# Editing a nanobody against CutA

A tryptophan on a β-strand offers its broad aromatic face at one site on CutA, a divalent-cation tolerance protein from unclassified Methanomassiliicoccales. Here a script edits a nanobody modelled at that site. All structures and binding changes are computed, with nothing measured at the bench.

Target: MYCSVLVTAPDLRTARDIGRTMVERGLAACVNIWEVSSIYRWKGEVHEGPEAAMLFKVPREGFDALRSAILEVHPYEVPCIVGYAITAGHPPYLDWISESAPPSGGEAQKPRRTGNDLIGR

Starting nanobody: QVQLVESGGGLVQAGGSLRLSCAVSGRLPRKSATGWFRQAPGKEREFVATIMQIGDVTLYADSVKGRFTISRDTAKNMVFLQMNSLKIEDTALYYCAVALAIYGPPVYIADQYDYWGQGTQVTVSS

The predicted pose of the binder on its target:
């Protein structure tokens, strides 16, 4: 089983730093990063401000390791870290997730042929 | 227990520069932030800038972006606000504040901050 993990951060630079670290450690196969506007309630009032979003791809078994590593470096005490089950996917892409982020840790088996010369790999 | 002492306020002409300092006593948790808020007469206290301890992440109010820079000297446990291209509307009492834990986007909101200094006055004249 596989999941996508949505994480928000204060700005693009922070999101890129966190995202790069998780991929380099083999805790996620990849991450998609984009700007968002966040609207939220705090102490009875509604506020709005810019943030950045990160969408990681991992084997389901890798979720807790990814979450723990993000918490170590995330500037928020209670960051958004939410997993969504991938109920269907392109099979070679799903296989690539398992190869790139094995659940037993960030120890990369650096396959020379990941097919990453294409999109999403 | 955290104590905050601001300094560096004063009178400055529009277009000028001023640097505020905040001396922070006590040890701050890893996920703390130190920031600046300001209050003009008859107005609510408003967010100016903050620096988060992890990653030295800096965030600014739109009204000061490109003009103000927040920075930290970890060795001296000090936070600075460099204010350039000052405008009359920047006139206010400036407060240093510490949030012991950041709960995401509320980092811009005064109620998130646990400790406050006494404030230092900045007056911008034409």
């Amino acid at each position: 089983m596989y999941c996508s993990v949505l994480v928000t951060a204060p700005d693009l630079r922070t999101a890129r730093d966190i995202g790069r670290t998780m991929v380099e450690r083999g805790l996620a196969a990849c991450v998609n990063i984009w700007e968002v506007s966040s609207i939220y309630r705090w102490k009875g009032e509604v506020h709005e401000g810019p943030e950045a979003a990160m969408l990681f791809k991992v084997p389901r078994e890798g979720f807790d390791a990814l979450r723990s590593a993000i918490l170590e470096v995330h500037p928020y005490e209670v960051p958004c870290i939410v997993g969504y089950a991938i109920t269907a996917g392109h099979p070679p892409y799903l296989d690539w997730i398992s190869e790139s982020a094995p659940p037993s840790g960030g120890e990369a088996q650096k396959p020379r042929r990941t097919g990453n010369d294409l999109i999403g790999r | 227990q955290v104590q905050l002492v601001e300094s560096g306020g004063g009178l400055v002409q529009a277009g000028g520069s001023l640097r505020l300092s905040c001396a922070v006593s006590g040890r701050l948790p890893r996920k703390s932030a130190t920031g600046w808020f300001r209050q003009a007469p008859g107005k609510e206290r408003e967010f100016v800038a903050t620096i988060m301890q992890i990653g030295d992440v800096t965030l600014y109010a739109d009204s000061v972006k490109g003009r103000f820079t927040i920075s930290r000297d970890t060795a001296k446990n000090m936070v600075f606000l460099q204010m350039n291209s000052l405008k009359i509307e920047d006139t206010a009492l400036y407060y240093c504040a510490v949030a012991l834990a950041i709960y995401g986007p509320p980092v811009y909101i005064a109620d998130q901050y646990d400790y406050w200094g006494q404030g230092t006055q900045v007056t911008v004249s034409s």

Numbering runs sequentially along each chain, without an antibody scheme. Of the nanobody's three binding loops, CDR1 hydrogen-bonds to the target's backbone, CDR2 rests against target Pro10 and Pro75, and CDR3 covers target Tyr40, Trp42 and Tyr76 through Val78. Each design is compared with the parent sequence, the best so far, and only improvements are carried forward.

## Design 1

What happens with tyrosine 103 to methionine, glycine 104 to valine, aspartate 111 to glutamine and glutamine 112 to tyrosine?

Prediction: The design underperforms in silico. Val104 gains packing around target Val78, Gln111 hydrogen-bonds to target Lys43 and Glu45, and Tyr112 meets target Trp42. However, binder Pro105 loses its backbone hydrogen bond to target Tyr40, and binder Pro106 leaves Trp42. No single edit can be blamed.

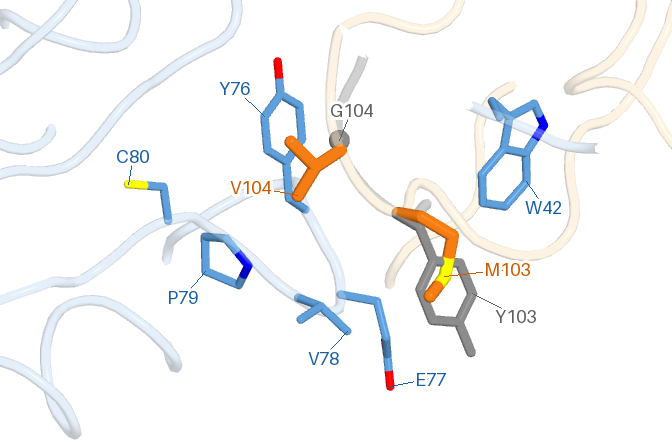
Tyrosine 103 to methionine and glycine 104 to valine, old side chains gray and new orange, with target Trp42, Tyr76 and Val78 in blue. Only one of the repeated predictions is pictured each time, with dashes for its possible hydrogen bonds; the text counts only contacts that most of the models share.

## Design 2

Does glutamine 112 to leucine matter?

Prediction: The edit is predicted to be neutral and is not kept. Both side chains only graze target Trp42, so leucine's hydrophobic surface probably goes unused.

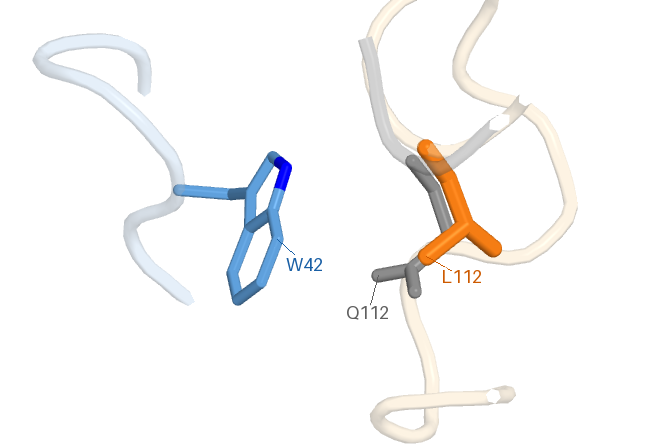
Glutamine 112 to leucine beside target Trp42.

## Design 3

How does proline 106 to alanine fare?

Prediction: It outperforms in silico and becomes the parent sequence. In CDR3, proline touches target Tyr40 and Trp42, whereas alanine retains only Trp42. The contacts don't explain the gain, though removing proline's ring may let the backbone settle more comfortably.

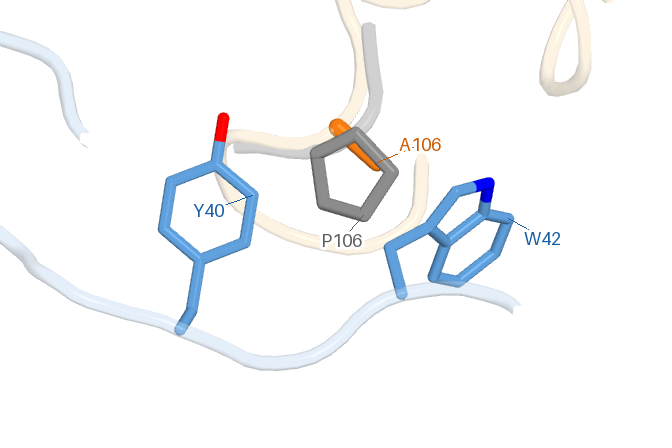
Proline 106 to alanine with target Tyr40 and Trp42.

## Design 4

What about glutamine 53 to tryptophan, aspartate 56 to glycine, valine 57 to threonine and isoleucine 109 to leucine?

Prediction: Together they are predicted to strengthen binding, and all are kept. In CDR2, Thr57 stays against target Pro10 and replaces valine's packing on target Thr14 with a hydrogen bond. In CDR3, Leu109 adds target Tyr40 to isoleucine's contacts with Trp42 and His47. Positions 53 and 56 make no lasting target contact before or after. Credit belongs to the set.

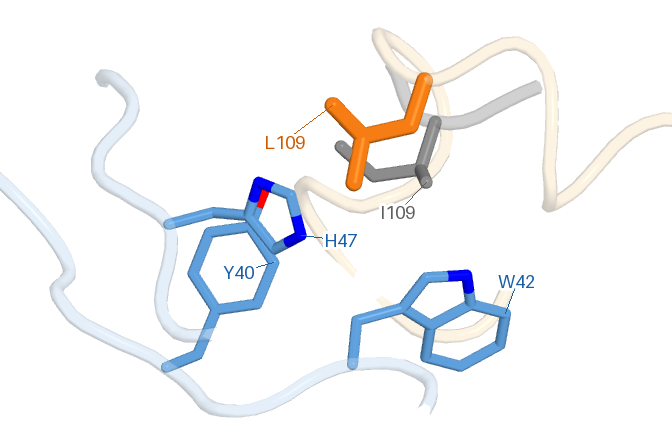
Isoleucine 109 to leucine among target Tyr40, Trp42 and His47.

## Design 5

What does tyrosine 103 to leucine do?

Prediction: It is predicted to weaken binding. This CDR3 tyrosine spans target Trp42, Glu77 and Val78, while leucine misses Val78. A broad ring may bridge these residues better.

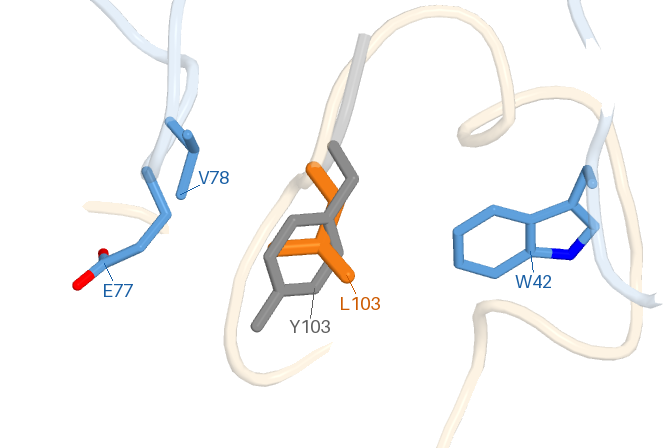
Tyrosine 103 to leucine with target Trp42, Glu77 and Val78.

## Design 6

What follows from changing methionine 52, threonine 57, proline 105 and glutamine 112 each to tyrosine?

Prediction: The design underperforms badly in silico. Tyr52 keeps methionine's partners, Tyr57 trades the hydrogen bond to target Thr14 for wider packing, Tyr105 shifts from target Glu51 to Gly49, and Tyr112 gains a hydrogen bond to target His47. Meanwhile, binder Leu109 loses target Trp42 and binder Ala101 loses target Glu77. The combined bulk may disturb the existing fit.

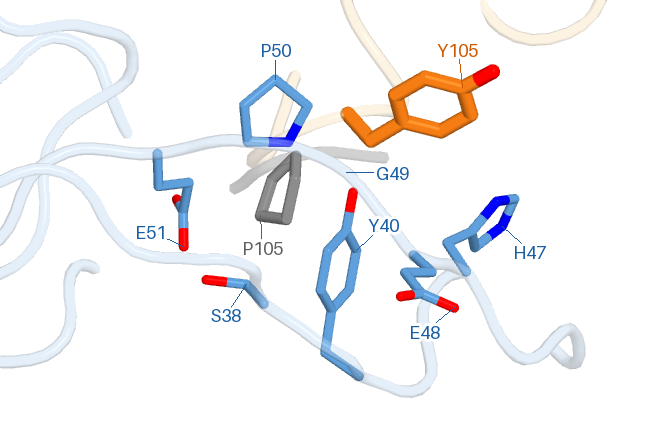
Proline 105 to tyrosine near target Tyr40, Gly49 and Glu51.

## Design 7

How does threonine 57 to asparagine compare?

Prediction: The edit is predicted to be deleterious. Asparagine still hydrogen-bonds to target Thr14 but gives up target Pro10. Threonine may suit this spot because it offers both a hydroxyl for bonding and a methyl for packing.

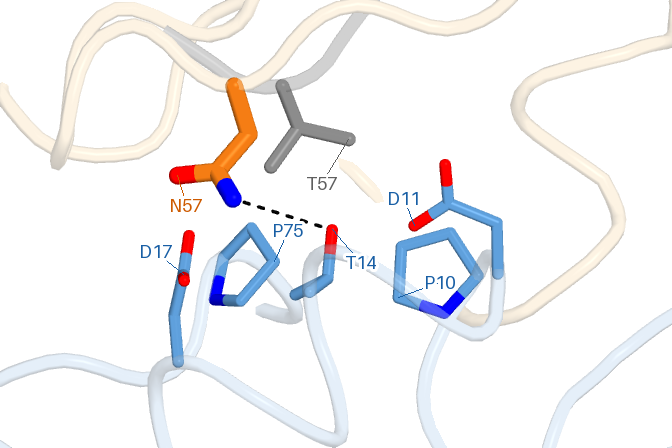
Threonine 57 to asparagine near target Pro10 and Thr14.

## Design 8

What is the effect of tyrosine 103 to isoleucine?

Prediction: It underperforms the parent sequence in silico. Isoleucine holds target Trp42 and Val78 but drops Glu77. Like leucine, it covers only part of the ring's footprint.

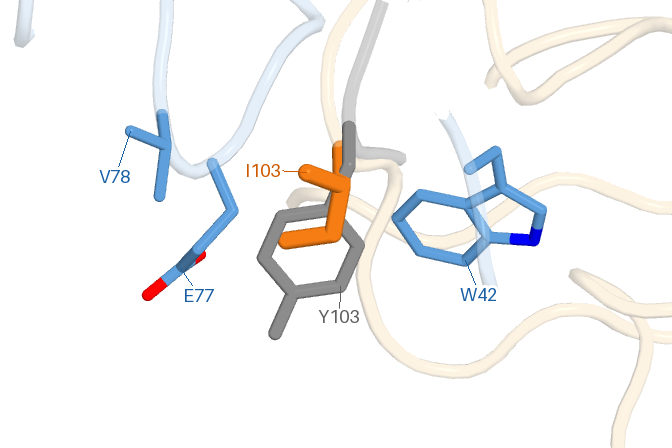
Tyrosine 103 to isoleucine with target Trp42, Glu77 and Val78.

## Design 9

What does alanine 106 to proline do in the current parent sequence?

Prediction: The reversal is predicted to weaken binding. Proline regains target Tyr40 alongside Trp42, yet alanine is again preferred, as in Design 3. Touching more of the target need not mean fitting it better.

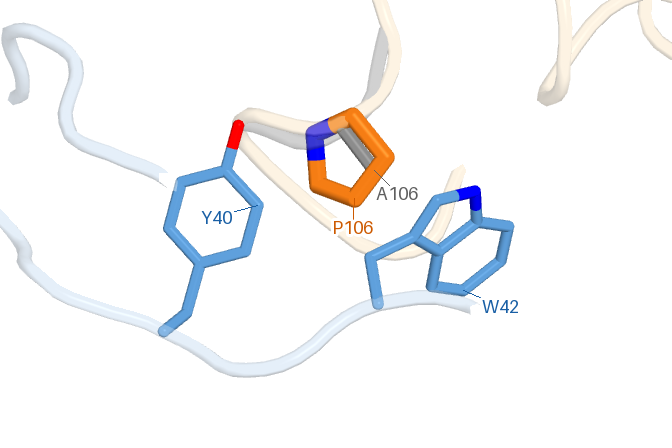
Alanine 106 to proline beside target Tyr40 and Trp42.

## Design 10

How does glycine 104 to tryptophan turn out?

Prediction: It is predicted to be strongly deleterious. Glycine only brushes target Glu51 and Tyr76. Tryptophan lies against both and target Tyr40, with hydrogen bonds to target Thr8 and Glu51. These gains don't explain the result; CDR3 may need glycine's small size or backbone freedom.

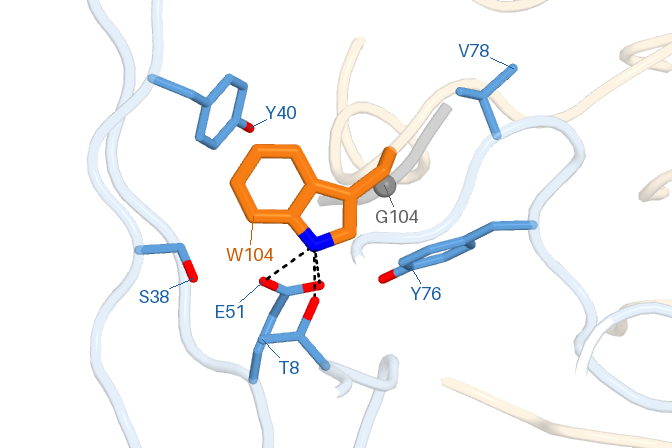
Glycine 104 to tryptophan among target Thr8, Tyr40, Glu51 and Tyr76.

## Design 11

What comes of leucine 109 to serine?

Prediction: This design underperforms in silico. Leucine nestles among the rings of target Tyr40, Trp42 and His47, whereas small, polar serine scarcely reaches His47. Lost hydrophobic packing is the likely cost. Binder Asp111 also ends up near target Glu45, where the negative charges may repel.

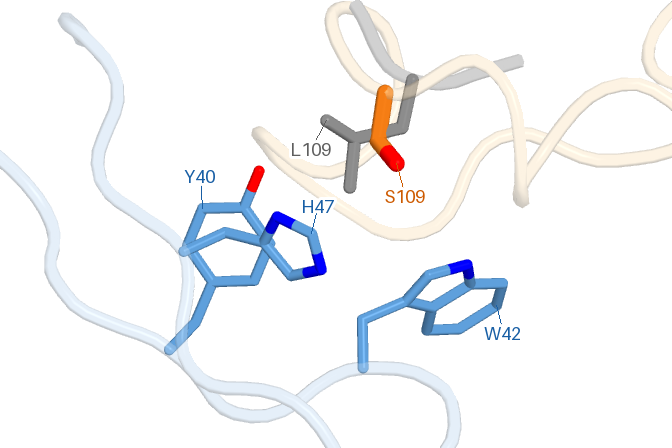
Leucine 109 to serine with target Tyr40, Trp42 and His47.

## Design 12

What about lysine 31 to tyrosine, proline 105 to aspartate, alanine 106 to tyrosine and tyrosine 108 to methionine?

Prediction: The set is predicted to weaken binding greatly. In the parent sequence, CDR1's Lys31 hydrogen-bonds to the backbone of target Leu71, His74 and Tyr76, while the other edited positions contact target Tyr40, Trp42, Pro50 and Glu51. The edited nanobody cannot be placed reliably, so its contacts offer no explanation.

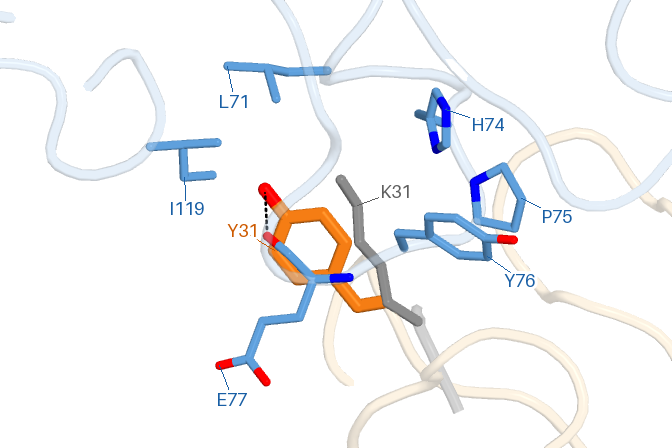
Lysine 31 to tyrosine with target Leu71, His74 and Tyr76.

## Design 13

What does proline 105 to tyrosine do alone?

Prediction: It underperforms by a wide margin in silico. Tyrosine keeps the backbone hydrogen bond to target Tyr40 but leaves Glu51 for Glu48 through Pro50. Binder Tyr108 loses target Pro50, and binder Asp111 stops packing against target Lys43. The large ring may displace its neighbours, or the loop may miss proline's rigidity.

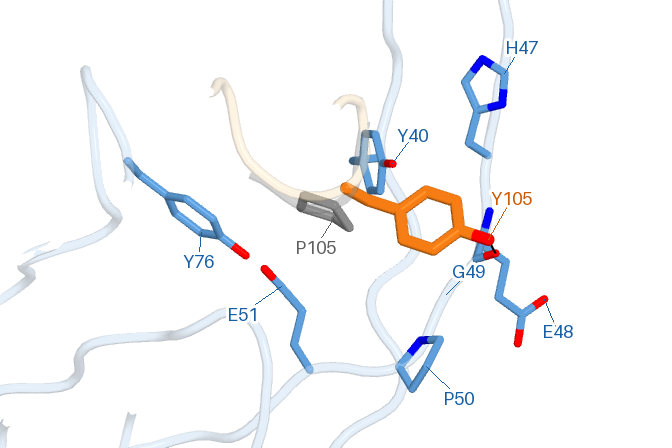
Proline 105 to tyrosine near target Tyr40 and Glu48 through Glu51.

## Design 14

How does leucine 59 to arginine fare?

Prediction: The edit is predicted to be highly deleterious. This CDR2 leucine rests on target Pro10 and Asp11, while arginine merely skims target Pro50. Binder Pro105 also loses its hydrogen bond to target Tyr40, suggesting that a long, charged side chain here unsettles CDR3 too.

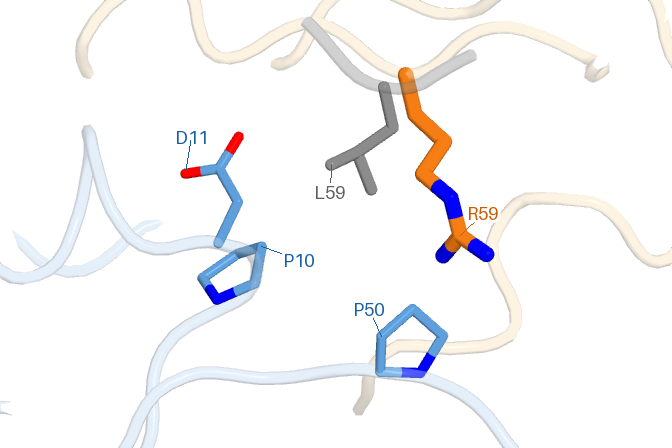
Leucine 59 to arginine with target Pro10, Asp11 and Pro50.

## Design 15

What results from proline 105 to tyrosine, alanine 106 to methionine, aspartate 111 to tyrosine and glutamine 112 to phenylalanine?

Prediction: These edits are predicted to weaken binding sharply. Met106, Tyr111 and Phe112 all meet target Trp42, but binder Leu109 loses it, and position 111's backbone hydrogen bond to target Lys43 disappears. Tyr105 again leaves target Glu51. Design 13 suggests that this edit could account for much of the drop.

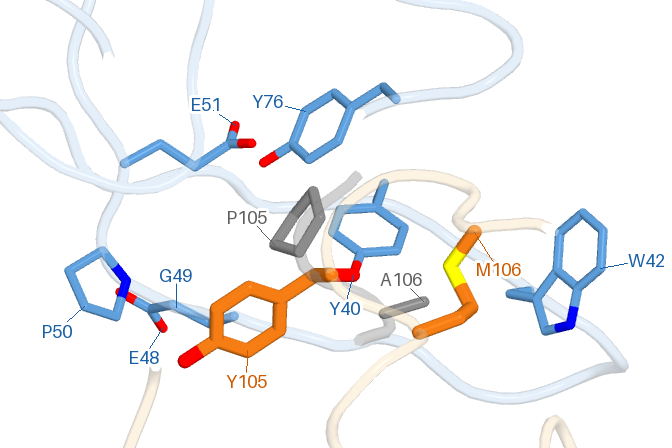
Proline 105 to tyrosine and alanine 106 to methionine near target Tyr40, Trp42 and Pro50.

## Design 16

Does glutamine 112 to methionine matter?

Prediction: It is predicted to be beneficial and joins the parent sequence. Both side chains lie against target Trp42, and binder Ile102 gains target Pro75. Flexible, sulfur-containing methionine may conform well to the tryptophan ring. Leucine's neutral result suggests that hydrophobicity alone is insufficient, although that comparison uses an earlier parent sequence.

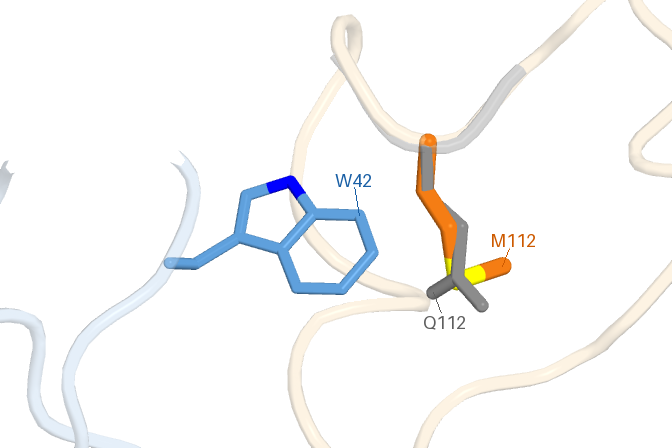
Glutamine 112 to methionine beside target Trp42.

## Design 17

What happens with tyrosine 103 to valine?

Prediction: It underperforms severely in silico. Valine retains target Trp42 and Val78 but loses Glu77, and binder Lys31 and Ile102 both lose target Pro75. Valine is probably too short to stand in for the ring.

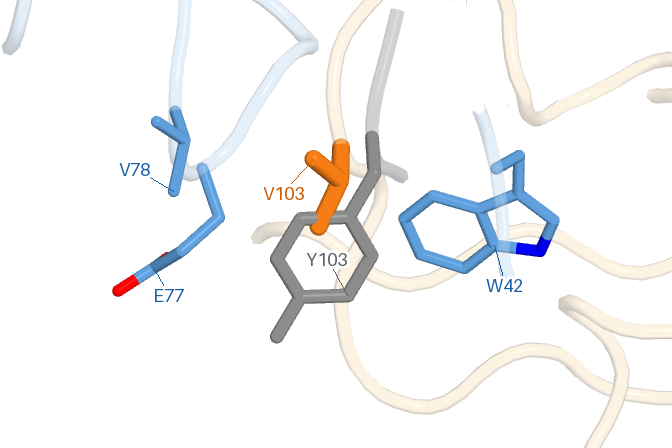
Tyrosine 103 to valine with target Trp42, Glu77 and Val78.

## What this target wants

Design 16 is the overall best and far outperforms the starting nanobody in silico. Its edits leave it with Trp53, Gly56, Thr57, Ala106, Leu109 and Met112.

Final nanobody: QVQLVESGGGLVQAGGSLRLSCAVSGRLPRKSATGWFRQAPGKEREFVATIMWIGGTTLYADSVKGRFTISRDTAKNMVFLQMNSLKIEDTALYYCAVALAIYGPAVYLADMYDYWGQGTQVTVSS

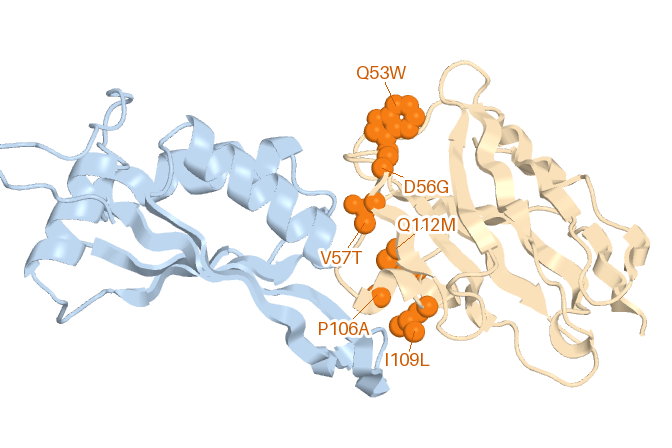
The final complex, with the target pale blue, the binder pale orange and side chains that differ from the start as orange spheres.

Around target Trp42, the predictions favor a fitted, largely hydrophobic set of binder side chains: an aromatic ring at 103, small alanine at 106, leucine at 109 and flexible methionine at 112. They also favor keeping binder Gly104 and Pro105, the latter hydrogen-bonded through its backbone to target Tyr40.

Near target Pro10 and Thr14, they favor compact, hydrogen-bonding threonine at 57 and nonpolar leucine at 59. Binder Arg30, Lys31 and Ile102 bond to the target's backbone, and binder Met52 and Ile54 cover target Pro75, though none of these is tested alone.

The predictions argue against aliphatic replacements at 103, large rings at 104 or 105, proline at 106, serine at 109, asparagine at 57 and arginine at 59. They also disfavor adding several bulky residues at once, which here tends to win new contacts at the expense of existing ones.